Client: The target is a helix-turn-helix protein from Akkermansia glycaniphila.

Target sequence: MEQKRIGLNIIGENLRRIRKSKKWTQTALIAHCQIMGWQLSRESLAKVETGLRRVNDAEVCLFAKVLRCPIDALMEGADEFLLAVARHGPDVS

Starting nanobody, numbered sequentially: QVQLQESGGGLVQAGGSLRLSCAASGNIDDIGPMGWYRQAPGKEREFVAAIMFNGFTAYADSVKGRFTISRDNAKNTVYLQMNSLKPEDTAVYYCASRGRKYWGQGTQVTVSS

This is the structural model for those sequences.
């Protein structure tokens, strides 16, 4: 049986897709973040895009601003993954 | 635009297994997360399993432990391995991509008791 992978965010795949649709490399996206005052490293972006790093609500907004896309575009198709990502509530620790 | 083609459906006895496939074509950058939904007669279409490009999966509670979704990114194809099938799994199974944006035509799965 293949082991289930646990994702830490719901936006990473859409973020990667939207970035690629603009023909931006990860380095280009980071440059735009830095112009806005957001010191996001390329390593952190790579982890976000692969689901290996949590993303908070402010970061979702900043990604949408950098990409000039609606927040909904980052959330598209995520409904089926919400419970899997969210199940690490305070009562579990 | 993305086109989805399901295959692998059929008739199987309870306790048996089937493997569904869904090949995506068209604008590859538009595929996004892929998944399976099913619709039994007289019921609403319900979520079965989904997988992201990066391999992250989600399952409906009713199929956990029995169904496994996987993805071959080189072929833009997702698979649904369905084990320990029950008559309640009888439905038309639909492949979807980019959440619920693109749909295949469906493949019938019938599980006899």
């Amino acid at each position: 049986m293949e082991q289930k992978r646990i994702g830490l965010n719901i936006i990473g795949e859409n973020l990667r897709r939207i970035r690629k649709s603009k023909k931006w490399t990860q380095t280009a996206l980071i440059a735009h973040c830095q112009i806005m005052g957001w010191q996001l490293s390329r390593e952190s972006l790579a982890k976000v895009e692969t689901g290996l790093r949590r993303v908070n609500d402010a970061e979702v907004c900043l990604f949408a601003k950098v990409l000039r896309c609606p927040i909904d575009a980052l959330m598209e198709g995520a409904d089926e993954f919400l419970l899997a990502v969210a199940r690490h509530g305070p009562d579990v620790s | 635009q993305v086109q989805l083609q399901e295959s692998g459906g059929g008739l199987v006895q309870a306790g048996g297994s089937l493997r569904l496939s869904c090949a995506a074509s068209g604008n590859i950058d538009d595929i996004g997360p892929m998944g399976w939904y099913r619709q039994a007669p007289g019921k609403e279409r319900e979520f079965v399993a989904a997988i992201m490009f990066n391999g992250f999966t989600a399952y409906a509670d009713s199929v956990k432990g029995r169904f496994t979704i996987s993805r071959d990114n080189a072929k833009n194809t997702v698979y649904l391995q369905m084990n320990s099938l029950k008559p309640e799994d009888t439905a038309v199974y639909y492949c979807a991509s980019r959440g619920r944006k693109y749909w295949g035509q469906g493949t019938q799965v019938t599980v006899s008791s």

Consultant: Every structure here is modelled, and every binding effect is a prediction rather than a measurement.

Client: For the first round, can you tell me whether P33L, I51P and Y59F together improve or worsen binding?

Consultant: They greatly worsen predicted binding. Binder P33 in CDR1 rests against target E13, while I51 and Y59 in CDR2 make little or no contact. The variant has no reliable placement on the target, so its contacts cannot explain the loss. Proline at 51 might distort the strand supporting CDR2. We keep the starting sequence.

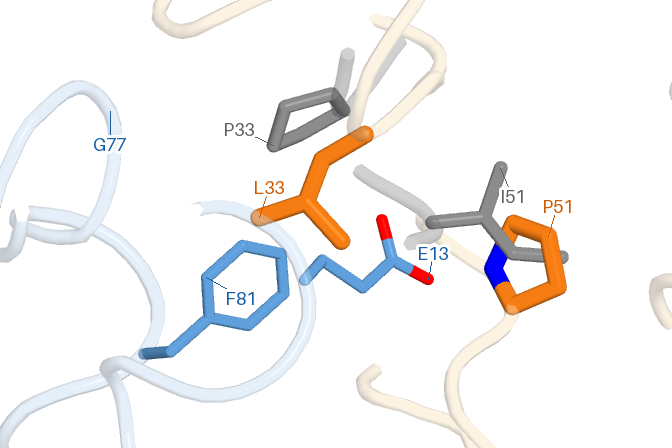
P33L and I51P near target E13, G77 and F81, with old side chains gray, new ones orange and target residues blue. The close-ups each come from a single predicted structure, whose polar contacts are dashed; a bond that most other predictions lack is treated as absent in the text.

Client: Do A50S, F53V and N54T improve complementarity at the interface?

Consultant: No, predicted binding is essentially unchanged. In CDR2, S50 still touches target F81, and V53 retains both the packing and the backbone hydrogen bond to target E13, so the ring seems dispensable. T54 trades hydrogen bonds with target R5 and T50 for bonds with E13. The parent sequence stays.

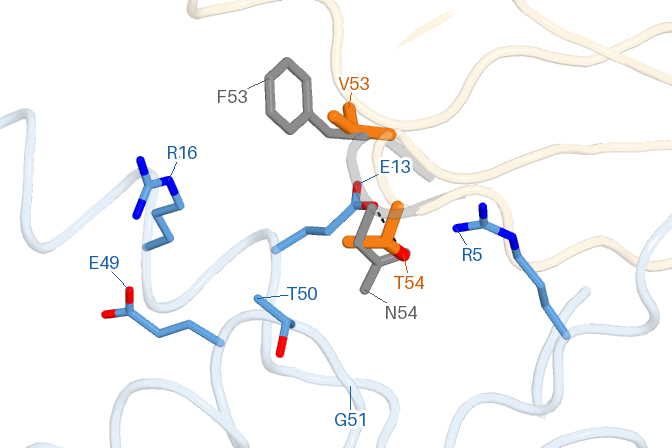
N54T and F53V with target R5, E13 and T50.

Client: Should Y59F alone be considered a gain-of-binding variant?

Consultant: No, it is predicted to be neutral and is not kept. Neither ring makes lasting contact with the target. This points to P33L, I51P or both as the trouble in the first round.

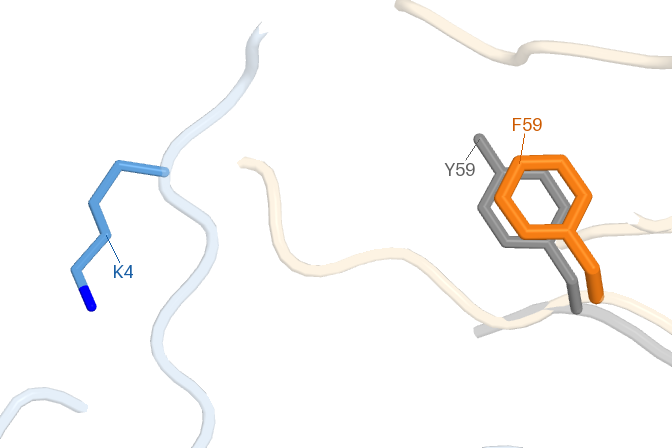
Y59F with target K4.

Client: What happens to binding when the binder carries N54E and F56I?

Consultant: Predicted binding stays level. E54 gains a salt bridge to target R5 but loses the hydrogen bond to the T50 backbone. In the same loop, F56 spreads across target R5, I6, G7, F81, A84 and V85, whereas the smaller I56 reaches only G7 and F81. Gains and losses may cancel, and neither substitution is kept.

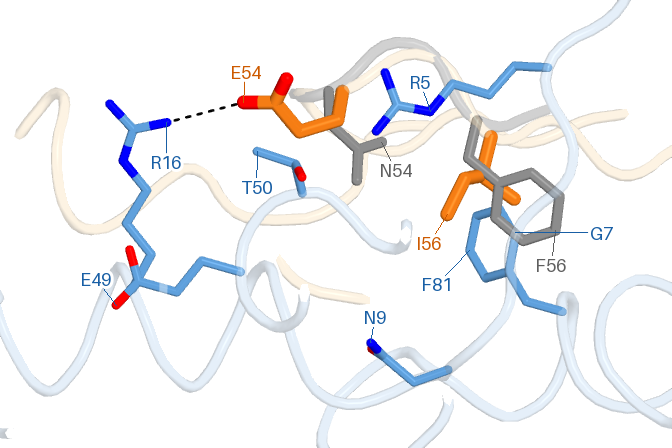
F56I and N54E with target R5, G7, T50 and F81.

Client: Do D29N and T57S improve or worsen binding?

Consultant: They improve predicted binding, and both enter the parent sequence. D29 in CDR1 only grazes target R17 and K20, while N29 hydrogen bonds to the R17 backbone. An amide can donate a bond that a carboxylate cannot, which may help. Position 57 in CDR2 is peripheral with either residue, but the credit belongs to the pair.

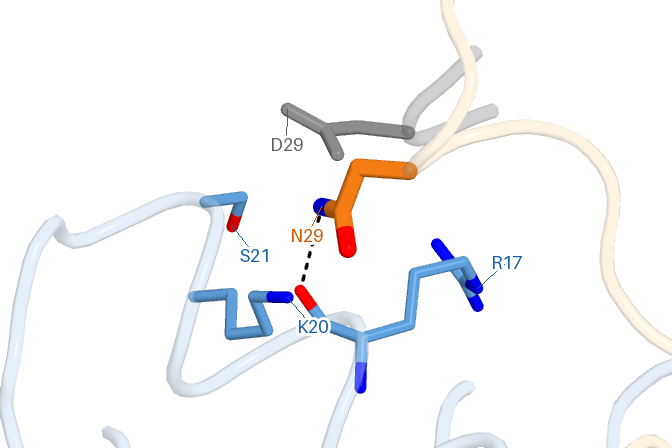
D29N with target R17, K20 and S21.

Client: Do N29Y and N54Q make for a better fit?

Consultant: No, modelled binding worsens, so both are dropped. Y29 lies against target K20 without the bond to R17. The longer Q54 bonds to the backbone of target E49 instead of T50, and binder F56 loses touch with target A84. The short amides may suit this backbone geometry better, though either substitution could be responsible.

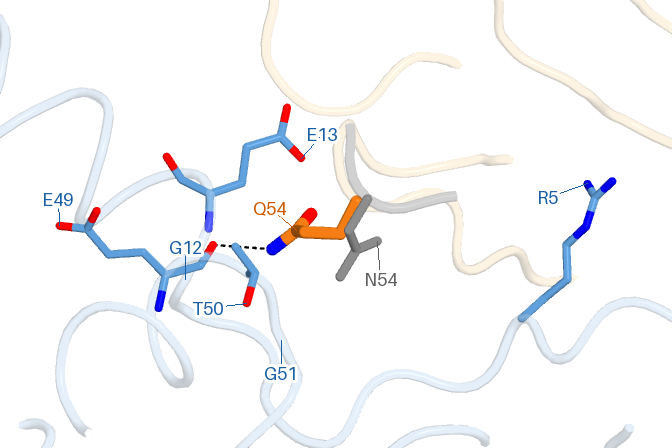
N54Q with target E49 and T50.

Client: Should P33S count as a gain-of-binding variant?

Consultant: Yes, it is predicted to gain binding, and it joins the parent sequence. P33 sits against target E13 and F81. S33 keeps the F81 contact and adds a hydrogen bond from its backbone to E13, while binder M52 now packs against E13 too. Proline has no backbone NH, so freeing that donor beside a glutamate is a likely reason for the gain.

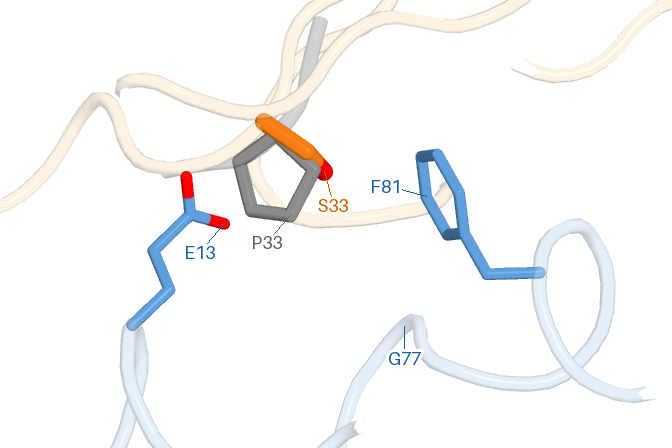
P33S with target E13, G77 and F81.

Client: What happens when the binder carries M52R, F56L and R100G?

Consultant: Predicted binding improves, and all three are carried forward. R52 in CDR2 preserves methionine's contacts with target E13 and F81, and also packs against I10 and hydrogen bonds to its backbone. L56 covers less than phenylalanine, touching target I6, G7 and F81. Binder N54 swaps its bond with target R5 for one to the I6 backbone. R100 in CDR3 only brushes target E80 by now, so glycine gives up little. This round cannot apportion the benefit.

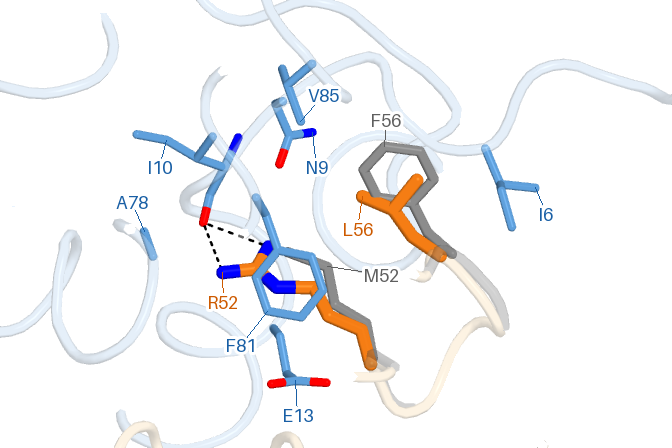
F56L and M52R with target I6, I10, E13 and F81.

Client: Can you tell me whether R52L improves or worsens binding?

Consultant: It worsens predicted binding, so R52 stays. Leucine still meets target E13 and F81 but loses I10 entirely. Binder S33 also loses its contact with target F81, and binder N54 its bond to I6. Arginine appears to do two jobs, packing with its long stem and donating a hydrogen bond with its tip, and leucine can only pack.

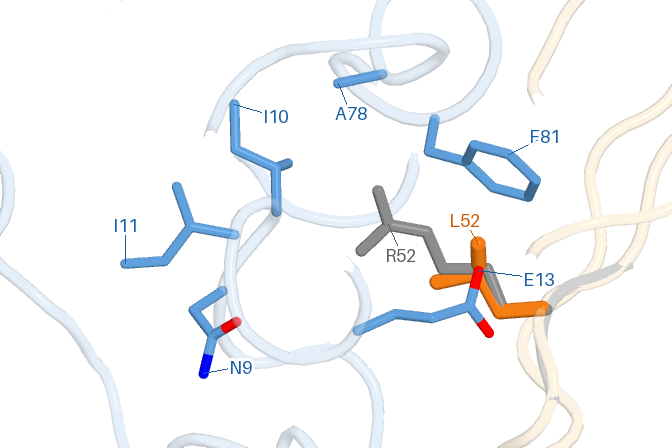
R52L with target I10, E13 and F81.

Client: Do S33I and N54F improve complementarity?

Consultant: No, predicted binding falls sharply, and neither is kept. I33 touches target G77 and F81 but lacks the backbone bond to E13. F54 settles against target E13, R16 and T50, with a backbone bond to E13, but forfeits the bonds to I6 and T50. Binder R52 shifts from target I10 to N9. The added bulk seems to disrupt a polar network that the new contacts cannot replace.

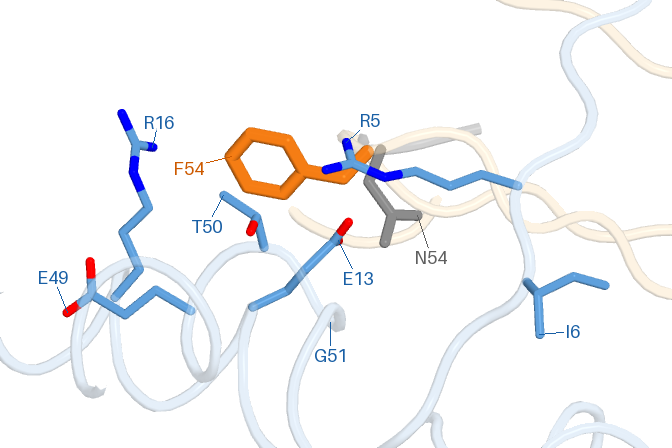
N54F with target I6, E13, R16 and T50.

Client: Is reverting with N29D and S57T a gain for binding?

Consultant: No, the prediction is neutral, and the parent sequence stands. D29 exchanges the bond to target R17 for a salt bridge with K20, while T57 now hydrogen bonds to target Q3. These alternatives may compensate, so the earlier advantage of N29 with S57 seems to depend on the surrounding sequence.

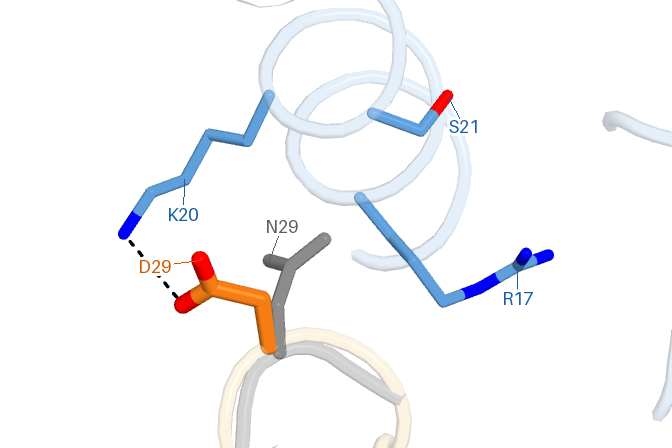
N29D with target R17 and K20.

Client: What happens to binding with R98E?

Consultant: It deteriorates severely in the prediction, so R98 remains. This CDR3 arginine forms a salt bridge with target E76 and lies against target R17 despite their like charges. Glutamate reverses the arrangement, pairing with R17 while sitting near the negative E76. Binder N29 loses its hold on R17, and a new salt bridge from binder R52 to target E13 does not rescue the design.

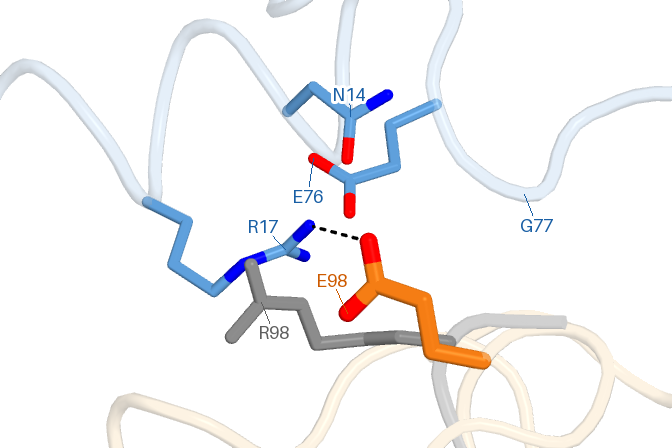
R98E with target R17 and E76.

Client: Do R52I, L56V and S57I improve or worsen binding?

Consultant: They make predicted binding much worse and are discarded. The parent's R52 and L56 cover target I6, G7, I10, E13 and F81, with S57 at the margin. The variant yields no trustworthy complex, so there are no new contacts to compare. Losing arginine plausibly contributes, as with R52L, and three beta-branched residues might also strain CDR2.

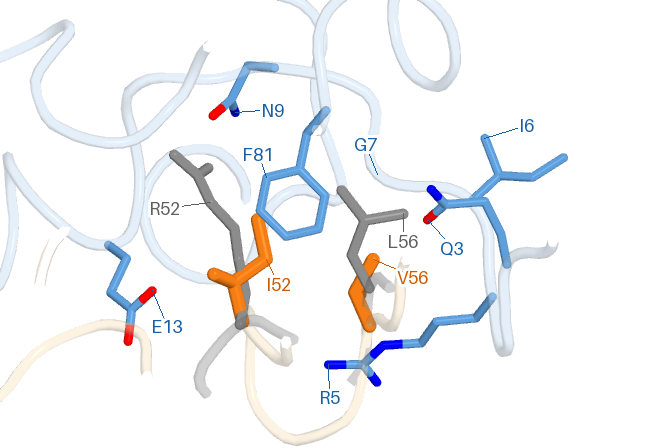
R52I and L56V with target I6, G7, E13 and F81.

Client: Does R98S improve complementarity with the target?

Consultant: No, modelled binding is far worse, and the parent sequence is unchanged. Serine removes the like-charge pairing with target R17, but only skims target N14, E76 and G77. Again binder N29 lets go of R17, and binder R52 pairs with target E13. Since both an acidic and a neutral replacement do badly, arginine's reach and its bridge to E76 probably outweigh any repulsion.

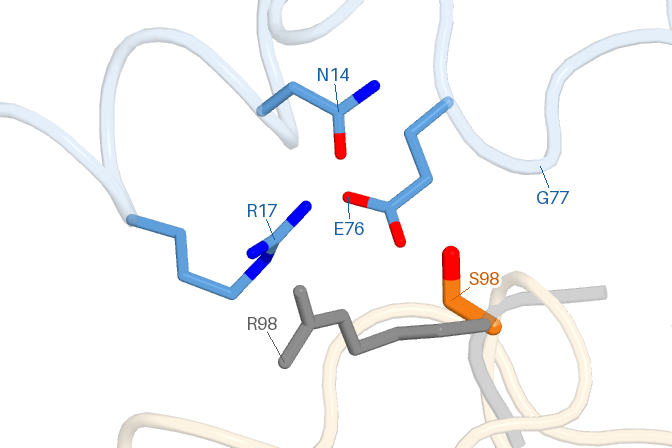
R98S with target N14, R17, E76 and G77.

Client: Should G55Y be considered a gain-of-binding variant?

Consultant: No, it is predicted to lose binding and is not kept. G55 in CDR2 hardly meets target I6. Tyrosine adds packing against target R5 and hydrogen bonds to the T50 and G51 backbone, but binder N54 loses its bond to I6. The contacts alone do not explain the net loss; glycine may permit a turn that tyrosine strains.

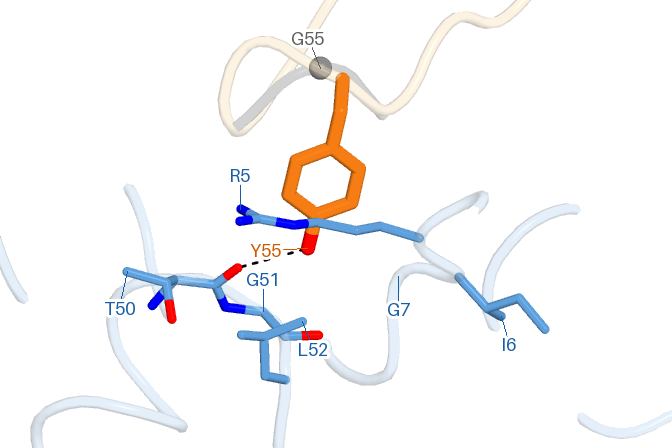
G55Y with target R5, I6, T50 and G51.

Client: What happens when the binder carries N29S, N54Q and L56R?

Consultant: Predicted binding drops steeply, and none is adopted. S29 loses the hydrogen bond to target R17, and Q54 loses those to I6 and T50. R56 lies on target F81 and A84, leaving I6 and G7, while binder S33 loses contact with F81. Several anchors disappear together, so no single substitution can take the blame.

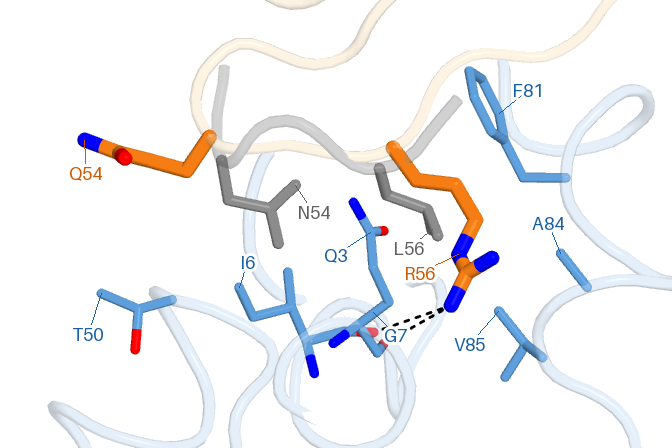
L56R and N54Q with target I6, G7, T50, F81 and A84.

Client: Which design is best overall?

Consultant: The parent sequence carrying D29N, P33S, M52R, F56L, T57S and R100G. It is predicted to bind far better than the starting nanobody, with a confidently modelled interface.

Final sequence: QVQLQESGGGLVQAGGSLRLSCAASGNINDIGSMGWYRQAPGKEREFVAAIRFNGLSAYADSVKGRFTISRDNAKNTVYLQMNSLKPEDTAVYYCASRGGKYWGQGTQVTVSS

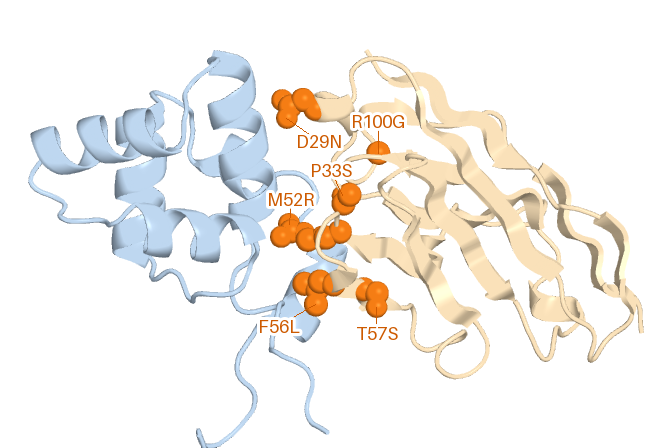
The whole final complex, with the target pale blue, the binder pale orange and side chains that differ from the start as orange spheres.

Client: What does this target want from a binder?

Consultant: The predictions favor close packing around target F81, ringed by hydrogen bonds that often involve backbone. Binder S33, A50, R52, L56 and A58 surround that ring, while framework Y37 and F47 engage target E80, although those two and A58 are never varied.

The clearest preferences are arginine at binder 98 to reach target E76, arginine at 52 to pack and bond with target I10, and serine at 33, where a free backbone NH can meet target E13. With less certainty, they favor a hydrophobic side chain at 56 and asparagine at 29 and 54 for bonding to the target backbone. Aspartate at 29 and threonine or glutamate at 54 are tolerated in combinations, as are serine at 50 and valine at 53.

Avoid replacing either arginine or putting tyrosine in place of G55. Be wary of bulky hydrophobic residues at 33, glutamine or phenylalanine at 54, and proline at 51, though these lose predicted binding only in variants that also carry other substitutions.